How does a small helical protein hold on to a surface that mixes oily and charged side chains? The target here is the RNA polymerase sigma factor CnrH from Botrimarina, and its site sets valine, phenylalanine and methionine beside glutamate and arginine. A binder must shield the nonpolar groups from water without burying a charge that has no partner.

Target sequence: MPKGEPPEGRHRPEEHLDPETFVSLVVTHETRVRAFIASLMLPASDVDDVFQTACMAAFRKMHDFRCTDQPPDEAFVRWFCTIAKFEVLLYYRKRRSAKVTFSTEVVEEIAELQINSLDRLNYRLEALRACIDALGDKEKMLIRMRYGNGIPVADIAERIGLSANGMYKALERVRARLLSCVKAKLRAEGLG

Starting minibinder, 87 residues: GSEELKKKAKEAFEEFEKAAKKVLEAEELSEEDIEELFRTAAVFEAYYNQYMSIMLNKGMDDSEIIRLKKKALLYLLLYKLKYEEEQ

The predicted pose of the binder on its target:
């Protein structure tokens, strides 16, 4: 029985997570993980779906988590975001049949950069916002309708008088410009 | 008042968490344990909703209680995973 004083080492249950500790860590770091997922340019509604799927995937693998020399919370976030990266990649693969134009290789490159710089995630969100603000008015409107309001591509195309194929091409160009812009801003700040 | 509701919400969460851990750590799900999970979740949600309604009317936030709600939602998601894998 504990002596009633804070026992040393009680934060080290047998080198793997139990459900209570897992749930506590996920809730504590939810904002950072959601920011990581959102930074990979998913619509807001899809971020929630991917986060939930990532929680389930991480729970299945929670006995694989090992706390290394890193602080436990930071080790957990890095581990969890690696799992969430795979769920985001799966999201994009499924969307290829729905005419999403982002390459999974590009998404994976961005995800790996962000995992290696999780302490700088706020800078990446700020860079993304600045890059969106630098877009032309039509491009801002496309991004806002598609990713801010969640409007289906076909409905956006109808509103602006483009074919569905023309709309997907326009979105691809905007996404590519945003990716390039964000990378340039992070490199200029020494965060790349 | 709101202090009583907060205390009741915290106590209800403790009972819910005990039930959730039992379900998640069990080798086989039992109907009794599942029923207890959902009963305790309902009690927690009732106190949570009453408390947060008062807090919203005051224009106030309570990160401690919101954290408990987030934990409860996650426990239920993990239960859904375990239930589906056993079916």
């Amino acid at each position: 029985m504990p002596k009633g004083e804070p026992p040393e080492g009680r934060h080290r249950p047998e080198e793997h997570l139990d459900p209570e500790t897992f749930v506590s860590l996920v809730v504590t770091h939810e904002t950072r993980v959601r920011a990581f997922i959102a930074s990979l340019m998913l619509p807001a509604s899809d971020v929630d779906d991917v986060f939930q799927t990532a929680c389930m995937a991480a729970f299945r693998k929670m006995h694989d988590f090992r706390c290394t020399d890193q602080p436990p919370d930071e080790a957990f976030v890095r581990w969890f975001c690696t799992i969430a990266k795979f769920e985001v990649l799966l999201y994009y693969r499924k969307r290829r049949s729905a005419k999403v134009t982002f390459s999974t290789e590009v998404v994976e490159e961005i995800a790996e950069l962000q995992i290696n710089s999780l302490d700088r995630l706020n800078y990446r969100l700020e860079a993304l916002r600045a890059c969106i603000d630098a877009l032309g008015d039509k491009e801002k409107m496309l991004i806002r309708m598609r990713y801010g309001n969640g409007i289906p591509v076909a409905d956006i195309a109808e509103r602006i008088g483009l074919s569905a194929n023309g709309m997907y091409k326009a979105l691809e160009r905007v996404r590519a410009r945003l990716l390039s812009c964000v990378k340039a801003k992070l490199r200029a700040e020494g965060l790349g | 008042g709101s202090e009583e509701l907060k205390k009741k919400a915290k106590e209800a969460f403790e009972e819910f968490e005990k039930a959730a851990k039992k379900v998640l750590e069990a080798e086989e799900l039992s109907e009794e344990d599942i029923e207890e999970l959902f009963r305790t979740a309902a009690v927690f949600e009732a106190y949570y909703n009453q408390y947060m309604s008062i807090m919203l009317n005051k224009g106030m936030d309570d990160s401690e209680i919101i954290r408990l709600k987030k934990k409860a939602l996650l426990y239920l998601l993990l239960y859904k995973l375990k239930y589906e894998e056993e079916q």

All structures and outcomes here are computed predictions, and no affinity is measured. Each round alters the incumbent, the best design so far. Changes are always in the binder.

## Round 1: position 78

Changing L to E at position 78 is expected to hurt. In the incumbent, L78 on the binder's third helix lies against the target's F22 and F59, while the variant cannot be placed reliably. Aromatic rings offer a carboxylate little in exchange for the water it loses, a likely cause.

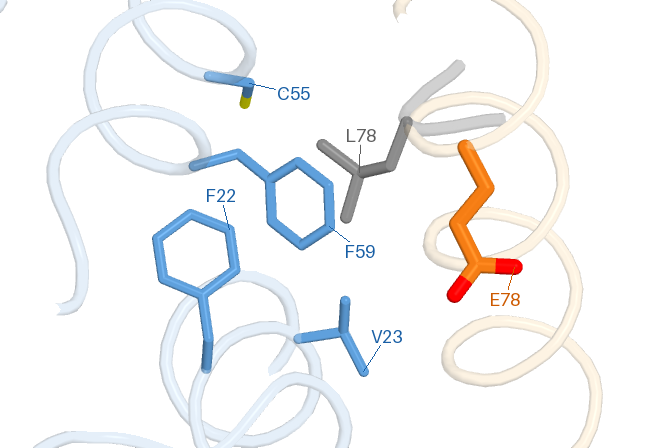
L to E at position 78 near target F22, V23, C55 and F59, with the old side chain gray, the new one orange and target residues blue. In every panel, a dashed line is a polar contact in that particular model; the text goes by what most predictions agree on, which may be fewer bonds.

## Round 2: position 74

With L to F at position 74, the design ranks worse. L74 nestles among the target's V23, V26 and C55, and the variant has no dependable docking. Both side chains are hydrophobic, so shape is the probable issue: a rigid ring may not fit where leucine does.

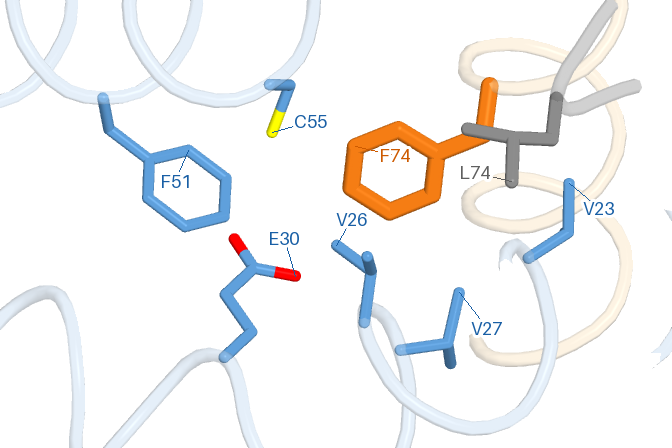
L to F at position 74, with target V23, V26 and C55.

## Round 3: position 75

Y to F at position 75 lowers predicted affinity. Y75 rests on the target's V23, and without its hydroxyl the binder's placement becomes uncertain. Phenylalanine could make the same nonpolar contact, so the contacts leave this result unexplained.

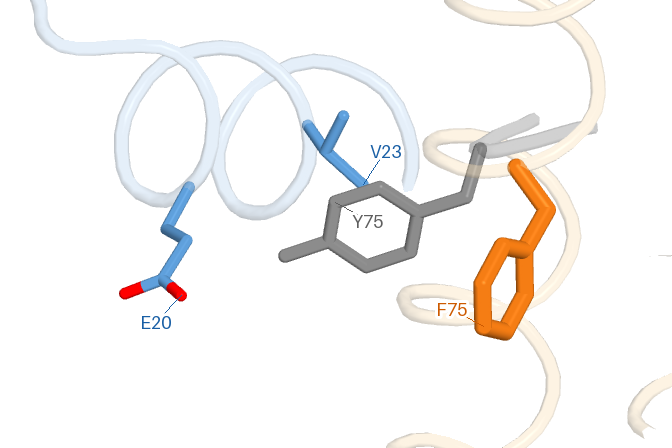
Y to F at position 75, with target E20 and V23.

## Round 4: position 81

L to T at position 81 is expected to give a weaker binder. L81 reaches the target's M56 and R60, whereas the variant finds no convincing position. Threonine's polar, branched side chain may sit awkwardly here, though one substitution cannot show that leucine is required.

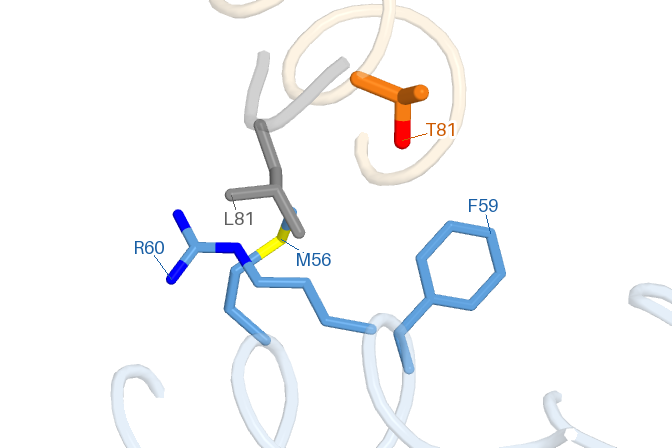
L to T at position 81, with target M56, F59 and R60.

## Round 5: position 70

After K to R at position 70, the ranking is about the same. Arginine keeps lysine's contact with the target's V27, adding a hydrogen bond to its backbone and a salt bridge to the target's E30. Such bonds compete with water, which may cancel their benefit. K70 stays.

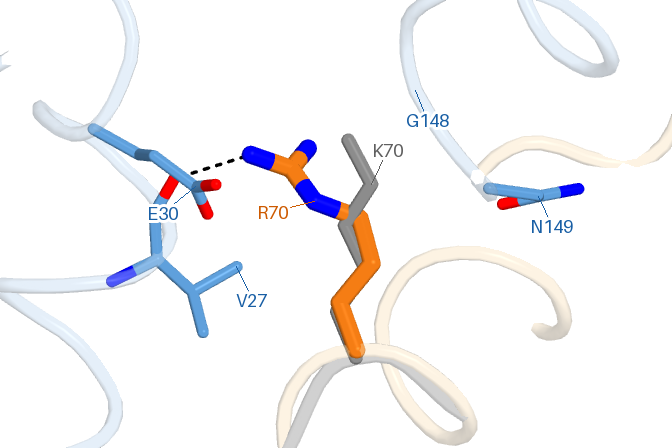
K to R at position 70, with target V27 and E30.

## Round 6: position 77

L to R at position 77 is expected to help. Leucine touches the target's Q52 and M56; arginine gives up M56 but hydrogen-bonds to Q52. A position between an amide and a methionine can plausibly use either kind of contact. This variant becomes the incumbent.

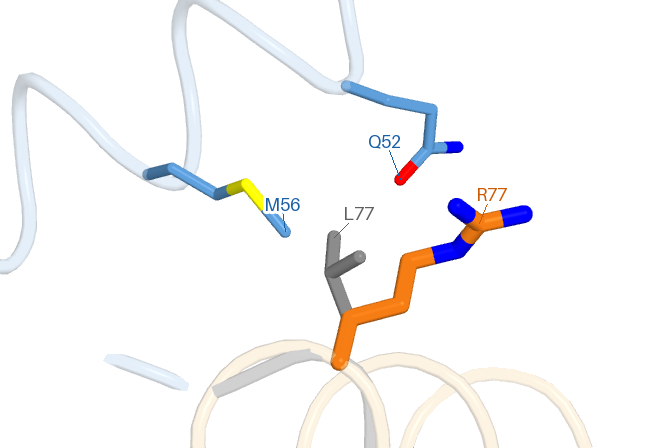
L to R at position 77, with target Q52 and M56.

## Round 7: position 59

The design with G to F at position 59 ranks worse. This loop glycine grazes the target's M141, and phenylalanine makes no lasting contact. Glycine allows backbone angles that other residues resist, and the loop may need them.

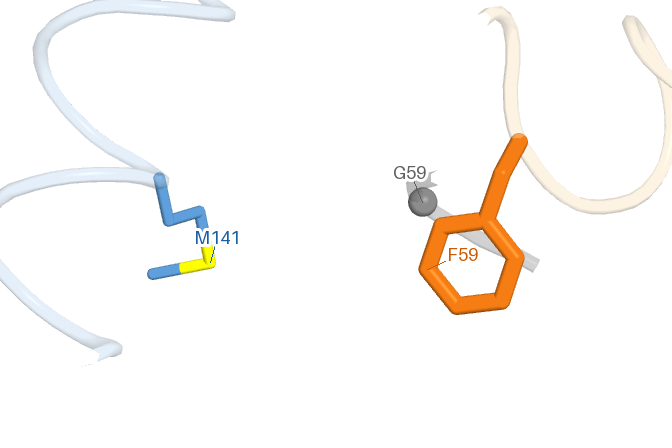
G to F at position 59, with target M141.

## Round 8: positions 38, 56 and 81

Together, F to Q at position 38, L to I at position 56 and L to G at position 81 raise predicted affinity. Position 38, on the second helix, has no persistent target contact either way. Isoleucine loses leucine's glancing contact with the target's M145 and R159. Glycine leaves the target's R60 and only brushes M56.

Elsewhere, the binder's L24 meets the target's F59, and the binder's E25 no longer sits near the like-charged target D18. No single change can take the credit, but a large side chain at 81 is evidently dispensable here. All three changes enter the incumbent.

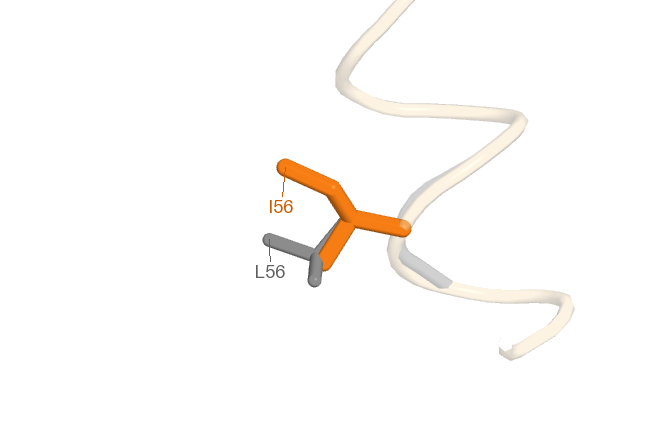
L to I at position 56, with no target residue close enough to draw.

## Round 9: position 74

L to A at position 74 is expected to make a much weaker binder. Alanine merely skims the target's V23 and V27, losing V26 and C55. The binder's K71 also loses the target's V27, and a new salt bridge from binder R77 to target E30 does not compensate. Taken with round 2, this suggests a space that leucine fills, alanine underfills and phenylalanine crowds.

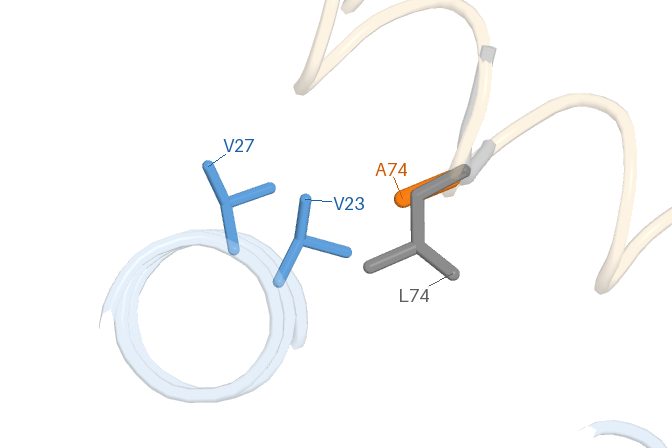
L to A at position 74, with target V23 and V27.

## Round 10: position 59

Predicted affinity is far lower with G to V at position 59. Glycine lightly contacts the target's M141 and R159, while the valine variant has no trustworthy placement. As in round 7, the loop may need glycine's flexibility or small size.

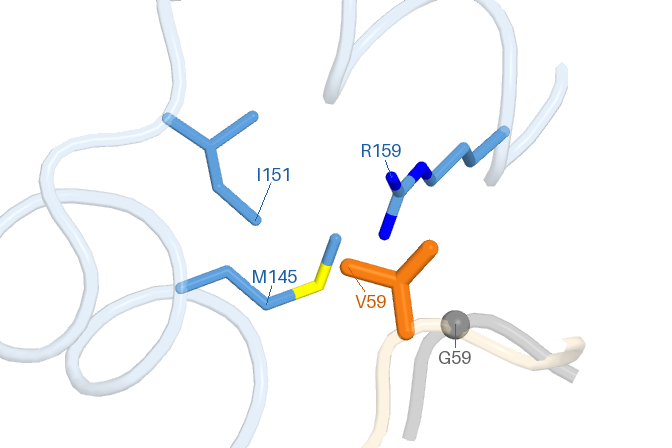
G to V at position 59, overlaid on the incumbent's pose, with target M145, I151 and R159.

## Round 11: position 25

E to Q at position 25 leaves predicted affinity about level. Both side chains lean on the target's P19 from the first helix, suggesting that this contact does not depend on charge. E25 stays.

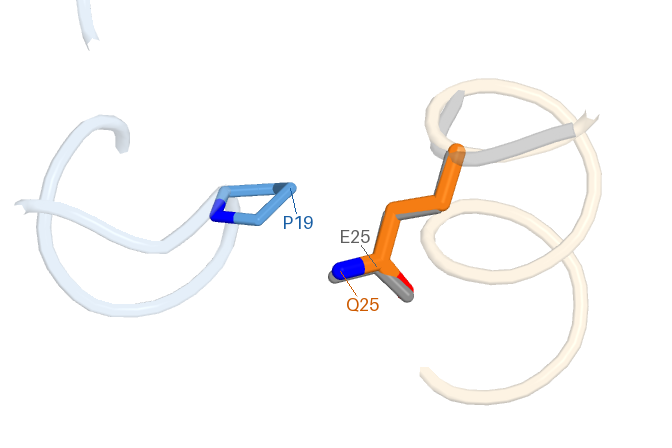
E to Q at position 25, with target P19.

## Round 12: positions 17, 24 and 74

Combining E to L at position 17, L to R at position 24 and L to Y at position 74 ranks far worse. In the incumbent, E17 lies by the target's like-charged E20, L24 against its F59, and L74 among its V23, V26 and C55. The variant cannot be docked with confidence. Round 2 makes the ring at 74 a suspect, but the effects cannot be separated.

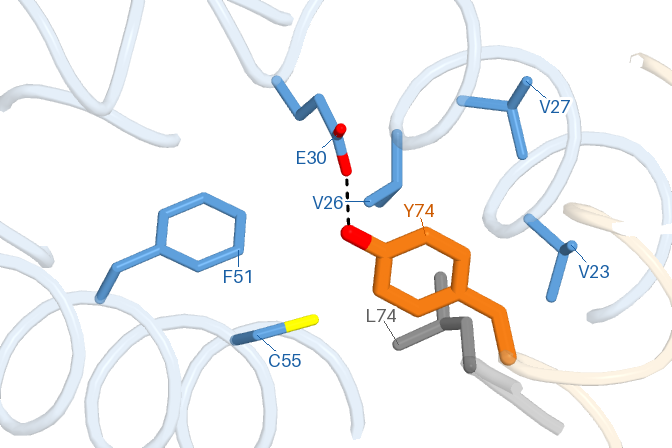
L to Y at position 74, with target V23, V26 and C55.

## Round 13: position 63

S to L at position 63 is expected to make little difference. Serine has no regular partner, while leucine reaches the target's R144. Contact with a flexible, charged side chain may bury too little to matter. S63 stays.

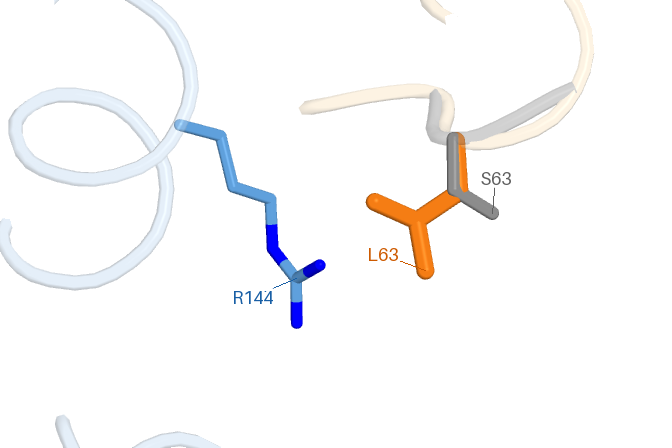
S to L at position 63, with target R144.

## Round 14: position 78

L to W at position 78 is expected to hurt badly. Leucine touches the target's F22, M56 and F59. Tryptophan keeps both phenylalanines, loses M56 and adds P19, V23 and M62, while the binder's L24 loses the target's F59. The bulky ring probably disrupts the surrounding fit, so broader contact need not mean better contact.

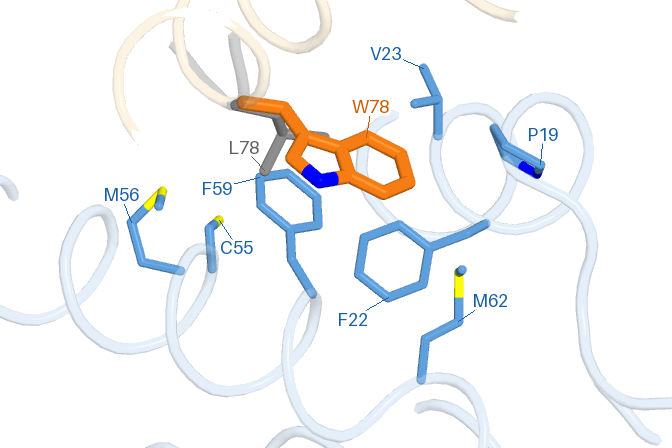
L to W at position 78, with target P19, F22, V23, F59 and M62.

## Round 15: positions 75, 77 and 78

Y to R at position 75, R to M at position 77 and L to W at position 78 together give far lower predicted affinity. The old residues meet the target's V23, its Q52 and its F22, M56 and F59 cluster, respectively; the variant's placement is unresolved. Tryptophan alone is costly in round 14, so this says little about the other two changes.

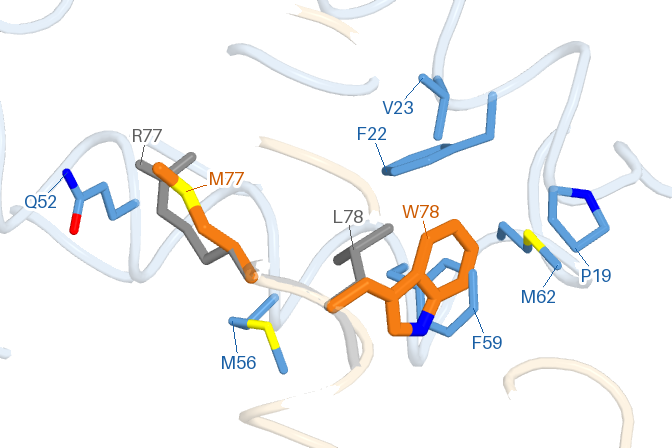
L to W at position 78 and R to M at position 77, overlaid on the incumbent's pose, with target F22, Q52, M56 and F59.

## Round 16: position 73

L to Q at position 73 is expected to yield a stronger binder. Neither residue keeps contact with the target, so any benefit is presumably indirect, perhaps through how the third helix sits. The change is carried forward.

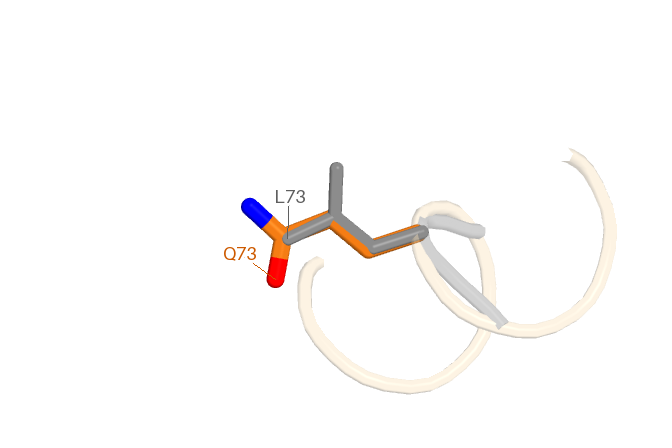
L to Q at position 73, with no target residue close enough to draw.

## Round 17: positions 17, 21 and 24

With E to Q at position 17, K to Y at position 21 and L to K at position 24, the design ranks about the same. Q17 leaves the target's E20 and grazes its M1, and Y21 loses lysine's salt bridge to target D18. K24 keeps target P19 but trades F59 for a salt bridge to E20.

The binder also shifts. Its Y75 and Y79 gain nonpolar contacts, while its R67 and K71 let go of the target's S24. Gains and losses seem to balance, and the incumbent stands.

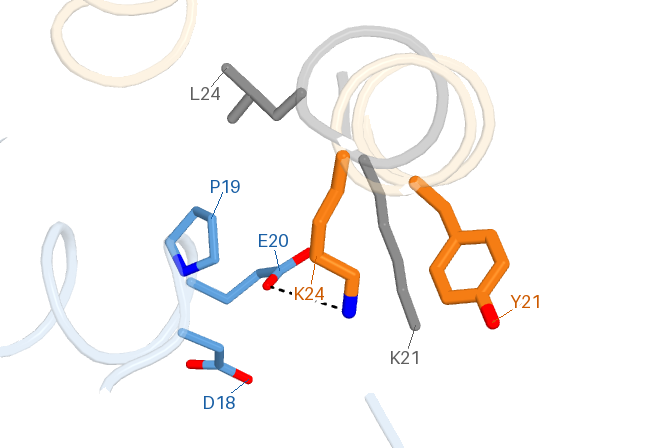
L to K at position 24 and K to Y at position 21, with target D18, P19 and E20.

## Round 18: position 77

R to L at position 77 ranks better and is kept. The hydrogen bond to the target's Q52 goes, and leucine lies against both Q52 and M56. The binder's K21 also loses its salt bridge to target D18.

This reverses round 6, yet each step improves on its own incumbent. Four other positions have changed in between. Perhaps covering the target's M56 matters more once the binder's L81 is gone, though no variant isolates that effect.

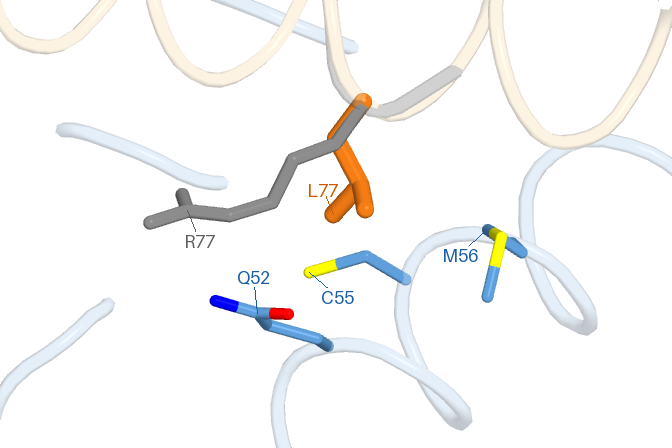
R to L at position 77, with target Q52, C55 and M56.

## What the target wants

The round 18 design is the best overall and ranks far better than the start, with a confidently predicted interface. It carries Q38, I56, Q73 and G81.

Final sequence: GSEELKKKAKEAFEEFEKAAKKVLEAEELSEEDIEELQRTAAVFEAYYNQYMSIMINKGMDDSEIIRLKKKAQLYLLLYKGKYEEEQ

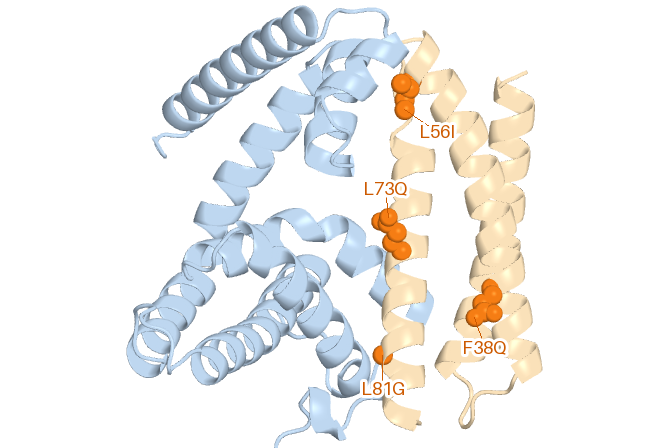
The final complex, with the target pale blue, the binder pale orange and side chains that differ from the start as orange spheres.

The predictions favor a third helix with medium-sized aliphatic side chains at its center: L74 against the target's V23, V26 and C55, and L78 against its F22 and F59. Beside them, they favor Y75 over the target's V23 and, in the final setting, L77 across its Q52 and M56.

Polar residues border this core. The binder's R67 hydrogen-bonds to the target's S24 and T28, and its K70 and K71 lie along V27. Binder K21 pairs with target E20, and binder D61 with target R144, while binder I56 meets target M145 and R159. These contacts appear in the final model, but their individual worth is untested.

The predictions disfavor rings or alanine at 74, glutamate or tryptophan at 78, phenylalanine at 75, threonine at 81, and phenylalanine or valine in place of the loop's G59. Extra contacts at 63 and 70 bring no clear gain, so the computed preference is for a well-fitted nonpolar core with some latitude at its edges.